The starting design was a 64-residue minibinder that laid a short strand and two helices against the Toprim domain of recombination protein RecR from Herpetosiphon aurantiacus.

Target sequence: RQVCVVEEPLDVVALERTGEFKGLYHVLHGAISPVEGINPEDLRIRELLARLRVEPIEEVILSTNPNLEGDATAAYLAREIIPLGIRVTRLARGLP

Starting binder: PNNDGGIWDLHPSNMSPRFIRKLYATVAAFEKEIKADPKDQKLVKKLSKRIAFTKELLDIVENP

Predicted structure:
Amino acid sequence: RQVCVVEEPLDVVALERTGEFKGLYHVLHGAISPVEGINPEDLRIRELLARLRVEPIEEVILSTNPNLEGDATAAYLAREIIPLGIRVTRLARGLP
Amino acid sequence: PNNDGGIWDLHPSNMSPRFIRKLYATVAAFEKEIKADPKDQKLVKKLSKRIAFTKELLDIVENP
Repeated sequence: RQVCVVEEPLDVVALERTGEFKGLYHVLHGAISPVEGINPEDLRIRELLARLRVEPIEEVILSTNPNLEGDATAAYLAREIIPLGIRVTRLARGLP
Repeated sequence: PNNDGGIWDLHPSNMSPRFIRKLYATVAAFEKEIKADPKDQKLVKKLSKRIAFTKELLDIVENP
């Protein structure tokens, strides 16, 4: 099973429109921002980690934006998820 | 297999040098703000927490 992690609910709609992903979604409702003081506890990260401990998830796909906040979110989540024995990948956010 | 164009394995040690430079710049900017107004205890405490977390992110990417 795969979970795709997105920053906002509308990101789910965008990914569904591609038709290329058939797995589950997790919406963080924001992104980590050292500049704005948005920390992991301000987002749905605890819920994600709890979900990963009880569901048979083999891969987490991070679909965060290619900016400081998206990179910070991706780095933090990778640090927390990889030790669970779950593959972490990141979706490139760009059009060819 | 094919270069799917959009998905690759992520490890904290693979974060870009640009991202790392932005984290260092963020710490430096907050430290400068604290030095400019060290009497504002609420601001100093707020920015110190932001510095501490930014340094945690640096530790994640530099010591995975």

All structures and binding effects here were computed, and it would take experiments to confirm them.

The binder's G6, W8 and L10 made backbone hydrogen bonds with target A92, R90 and V88, pairing along a strand edge. Binder P12, M15, F19 and I60 covered the target helix spanning L68 to R79, while binder F30, R50, F53 and T54 met the largely looped target segment from I32 to P40.

The first swap, V61K, was predicted to be strongly deleterious. The valine, near the end of the second helix, had only grazed target A75, and the lysine variant could not be placed with confidence. A long, charged side chain may have disturbed the binder's own packing.

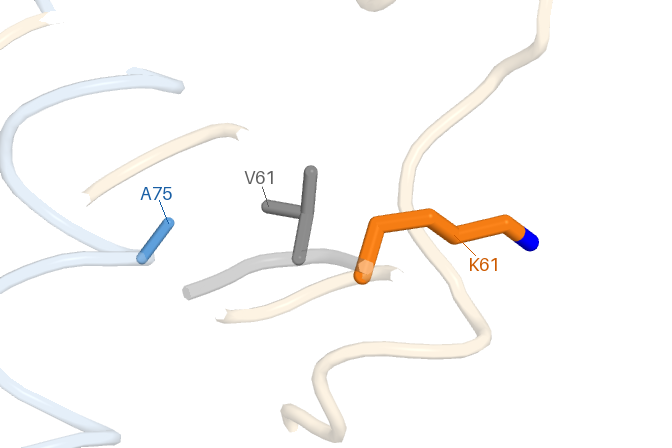
V61K beside target A75, with the old side chain in gray, the new one in orange and target residues in blue. Only one of the repeated predictions is pictured each time, with dashes for its possible hydrogen bonds; some don't hold up in repeat predictions, and the text doesn't count them.

F30W, in the first helix, was expected to reduce affinity sharply. The phenylalanine had rested on target P34 and V35, and with tryptophan no reliable binding mode emerged. The larger ring probably did not fit there, and the starting design remained the incumbent.

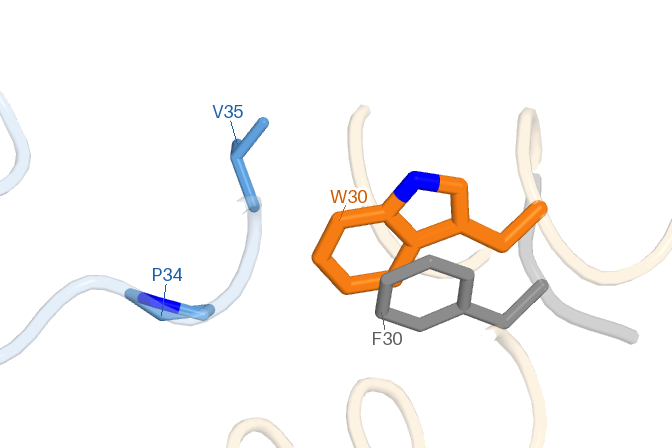
F30W with target P34 and V35.

F53L, in the second helix, was predicted to be beneficial and became the incumbent. Leucine kept the phenylalanine's contacts with target I32 and P40 and added P34 and N39. Target P34 also gained binder L57 as a partner while losing binder F30. The smaller aliphatic side chain may have let the helix settle more snugly against the loop.

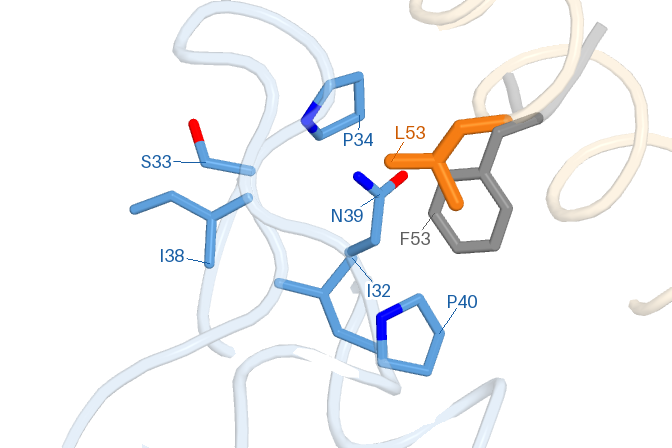
F53L among target I32, P34, N39 and P40.

On that background, N2P was predicted to boost binding, and it too was carried forward. Neither residue made a lasting contact from this N-terminal loop, and elsewhere binder L53 lost target P40, so the contacts did not explain the gain. Proline might have stiffened the terminus.

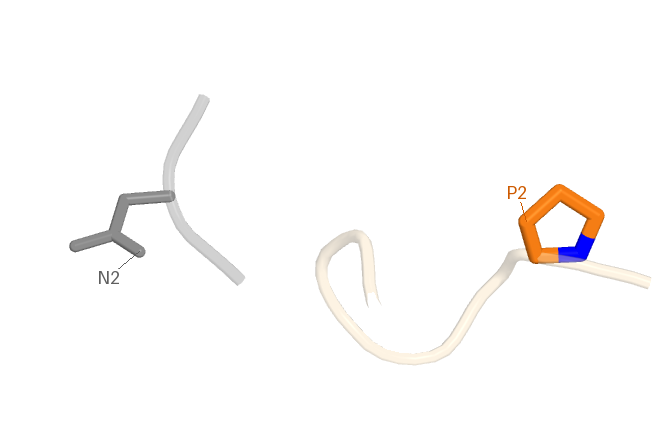
N2P, with the old binder laid onto the new pose and no target residue near enough to draw.

R50H was predicted to diminish binding severely. From the second helix, arginine had hydrogen-bonded to the backbone of target V35 and E36 and lain along V35 through G37. The histidine variant had no dependable pose, plausibly because its short, rigid side chain could not reach that backbone.

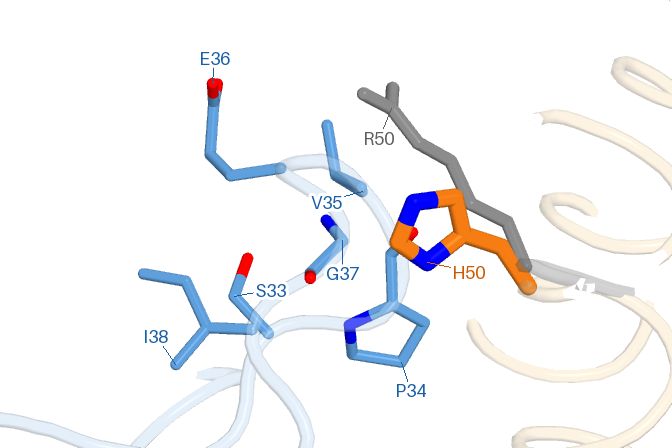
R50H laid onto the earlier design's pose, beside target S33 through I38.

The next round, H11M, was also expected to reduce affinity greatly. Histidine, in the loop after the strand, had touched target I82, whereas methionine lay against A74 and A75 and the pose shifted. Binder F30 regained target P34, but binder G6 lost its hydrogen bond to target A92, binder D9 its salt bridge to target R87, and binder L10 its contact with target A74. The new hydrophobic contact seemed to come at the expense of the strand pairing.

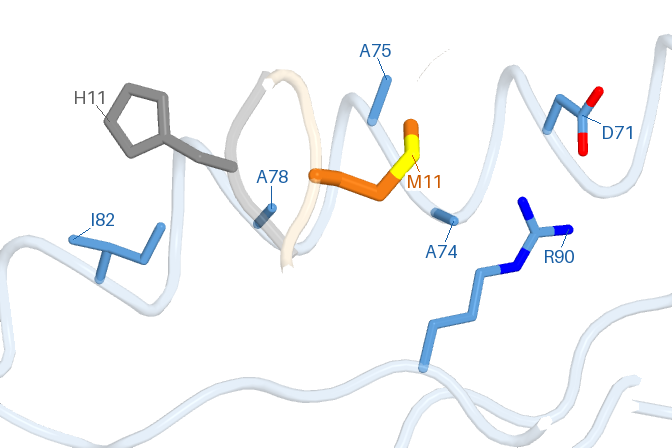
H11M with target A74, A75, A78 and I82.

In the strand itself, I7Y was predicted to be deleterious. The incumbent's isoleucine touched target T89; tyrosine reached I61 and L91 as well, and binder L53 recovered target P40. These added contacts did not account for the loss, though a β-branched residue may simply have suited the strand better.

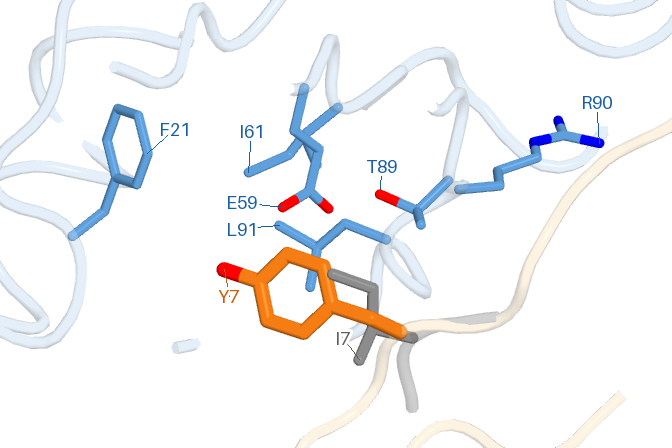
I7Y facing target I61, T89 and L91.

A large drop in affinity was expected for L57M. This leucine on the second helix had bridged target P34 and A72, and the methionine variant found no convincing placement. As both residues are hydrophobic and similar in size, leucine's branched shape was probably what mattered.

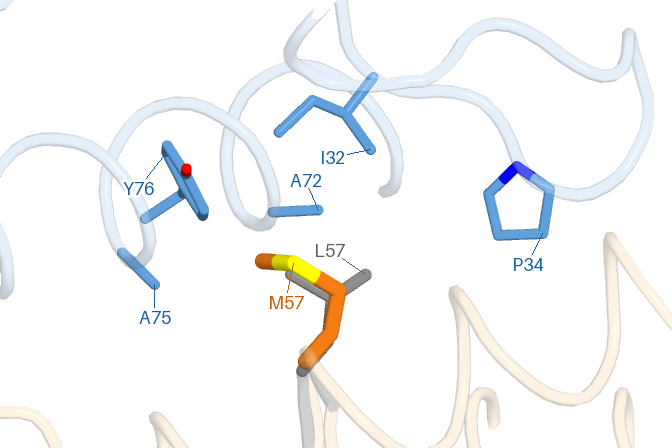
L57M near target I32, P34, A72 and Y76.

L10F was predicted to be neutral, so leucine stayed. Both residues, just past the strand, kept the backbone hydrogen bond to target V88 and touched A74, A78 and R90. The ring added packing with target L62, A75, V88 and T89, but binder W8 stopped packing against target R90 and binder M15 left target A75. The gains and losses may have cancelled.

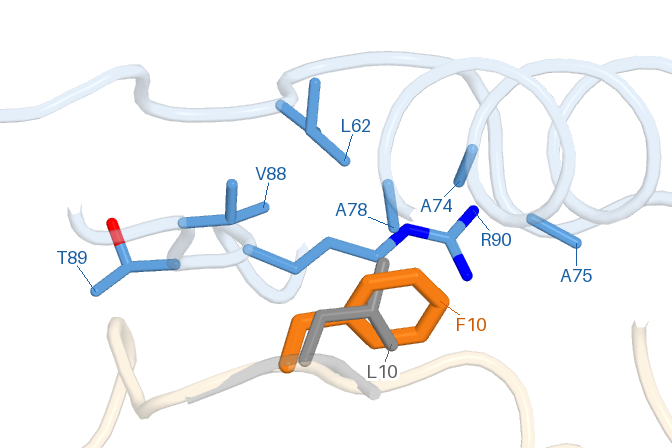
L10F among target L62, A74, A78, V88 and R90.

I60V, late in the second helix, was predicted to diminish binding greatly. Valine touched the same target residues as isoleucine, A75, Y76 and R79, and the only contact lost was between binder F30 and target V35. That hardly explained so large an effect, although the shorter side chain may have filled the site less tightly.

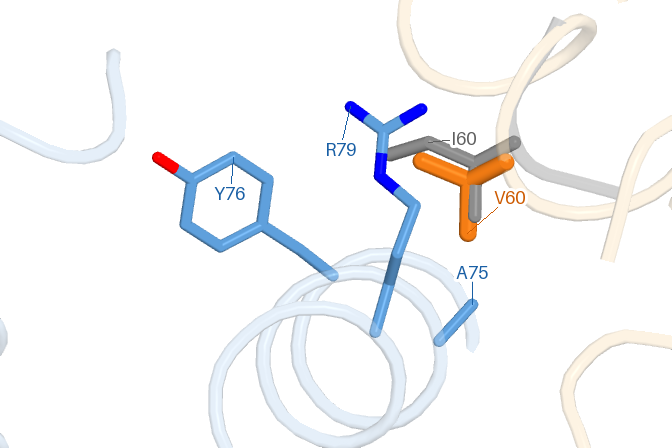
I60V against target A75, Y76 and R79.

K22W, in the first helix, was expected to reduce affinity. Tryptophan kept lysine's contact with target L68 and extended to P34 and V35, while binder L53 and T54 picked up target P40 and P34, respectively. However, binder R50 lost its packing with target V35 and its hydrogen bond to E36, and binder H11 left target I82. The bulky ring may have loosened the arginine's hold on the loop.

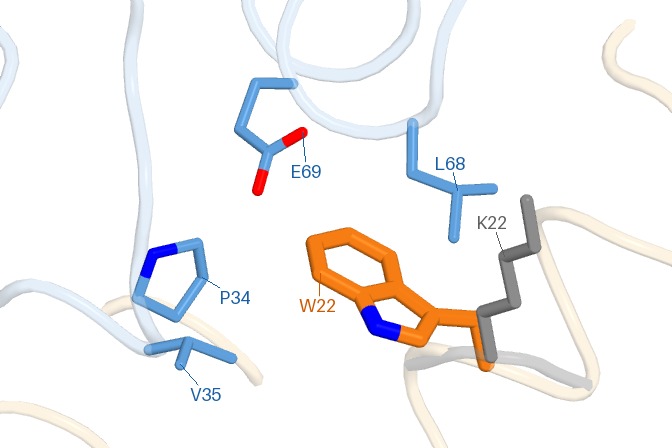
K22W with target P34, V35, L68 and E69.

W8Y was expected to enhance affinity and gave the next incumbent. Like tryptophan, tyrosine made the strand's backbone hydrogen bond to target R90 and lay against R90 and A92. The unchanged contacts offered no explanation, but a smaller ring with a polar hydroxyl may have sat more comfortably beside the arginine.

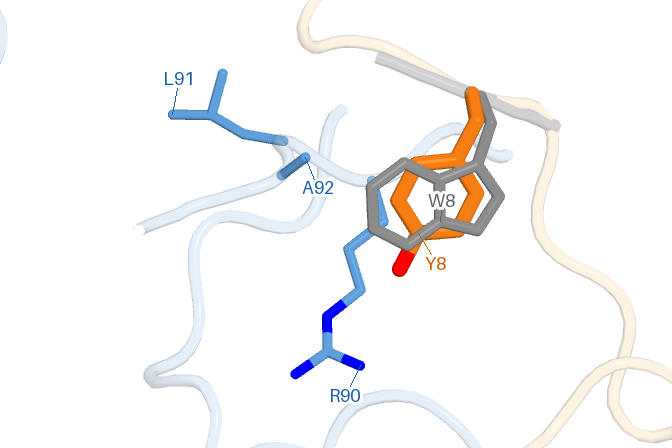
W8Y alongside target R90, L91 and A92.

The charge reversal E56K, in the second helix, was predicted to be neutral and was not kept. Glutamate had formed a salt bridge with target R79, whereas lysine merely brushed target E41. The bridge apparently contributed little, as is common for ion pairs exposed to water.

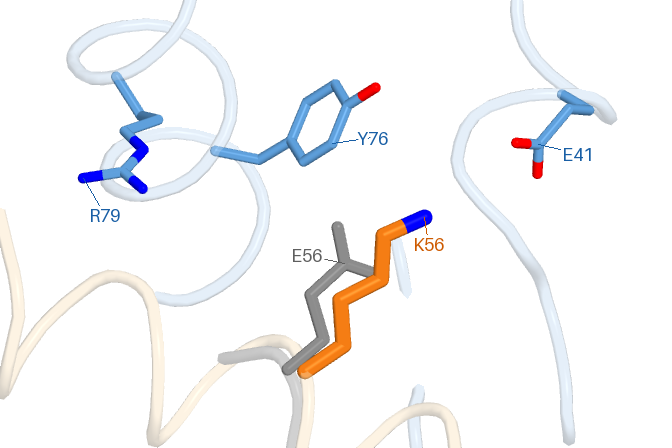
E56K with target E41, Y76 and R79.

P2H was expected to leave affinity about the same, and proline was retained. Neither residue engaged the target steadily. Since histidine did about as well as proline, stiffening became a poor explanation for the earlier gain over asparagine.

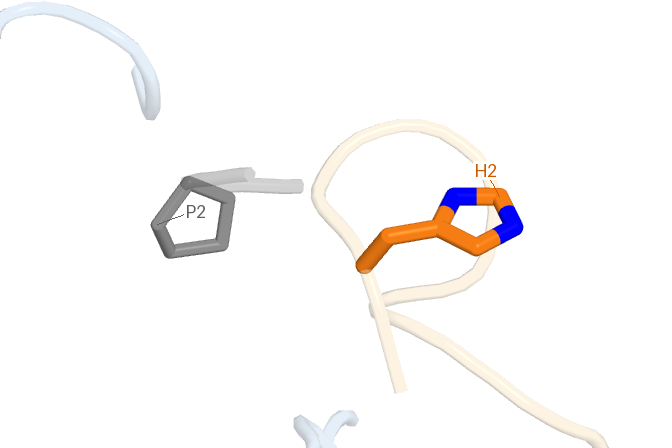
P2H, with the old binder overlaid on the new pose and no target residue close enough to show.

L23V, in the first helix, was predicted to be highly deleterious. Leucine had made only glancing contact with target L68, yet the valine variant could not be positioned reliably. Valine is shorter and less favorable in helices, so the damage may have been to the binder's fold.

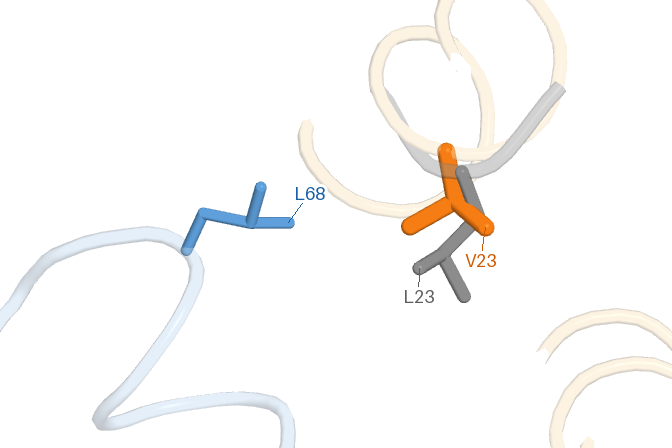
L23V laid onto the earlier design's pose, near target L68.

R50K was predicted to be neutral, leaving arginine in the incumbent. Lysine kept the hydrogen bond to the target V35 backbone and the packing with V35 and G37 but gave up E36, while binder F30 regained target P34. Taken with the histidine result, this suggested that the position needed a long, positively charged hydrogen-bond donor.

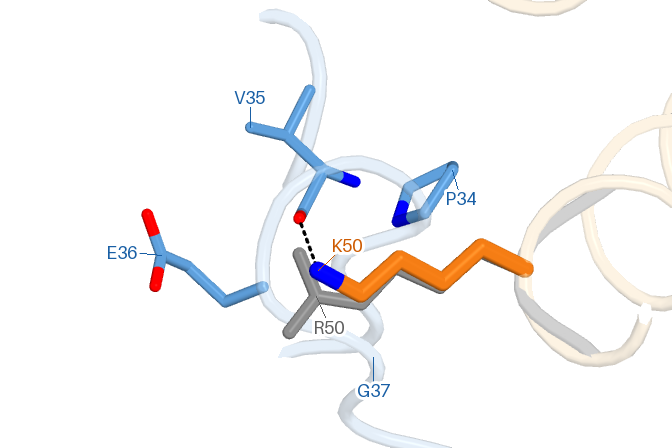
R50K beside target P34, V35, E36 and G37.

The best design overall was N2P/W8Y/F53L, which had a confidently modelled interface and was predicted to bind far better than the start.

Final binder: PPNDGGIYDLHPSNMSPRFIRKLYATVAAFEKEIKADPKDQKLVKKLSKRIALTKELLDIVENP

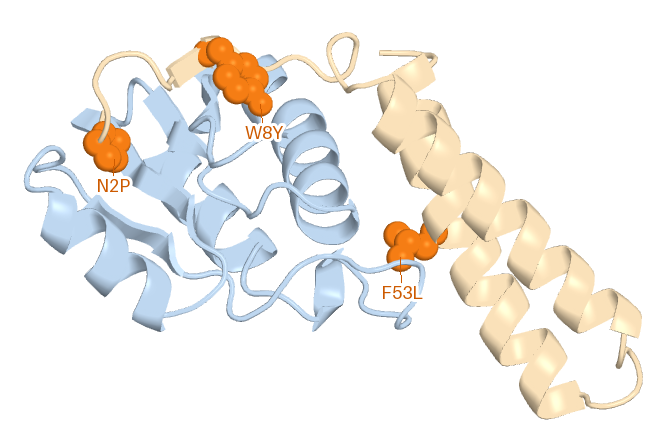
The final complex, with the target in pale blue, the binder in pale orange and the side chains of N2P/W8Y/F53L as orange spheres.

The predictions favored a binder that held the target's strand edge, helix and loop together. Along target V88 to A92, that meant backbone pairing from binder positions 6, 8 and 10, with isoleucine over tyrosine at 7, tyrosine over tryptophan at 8, leucine or phenylalanine at 10, and histidine over methionine at 11. Against the target helix, they favored binder L57 and I60, where even conservative swaps were costly; binder P12, M15 and F19 also covered this surface but were never varied. At the target loop, they favored phenylalanine at binder position 30, leucine at 53, and arginine or lysine at 50 to reach the backbone.

The modelled results argued against tryptophan at binder positions 22 and 30, and against shortening L23 or putting a charge at V61, although those two scarcely met the target. Extra contacts alone did not improve predicted binding, which seemed to depend more on side chains that fitted without displacing their neighbors.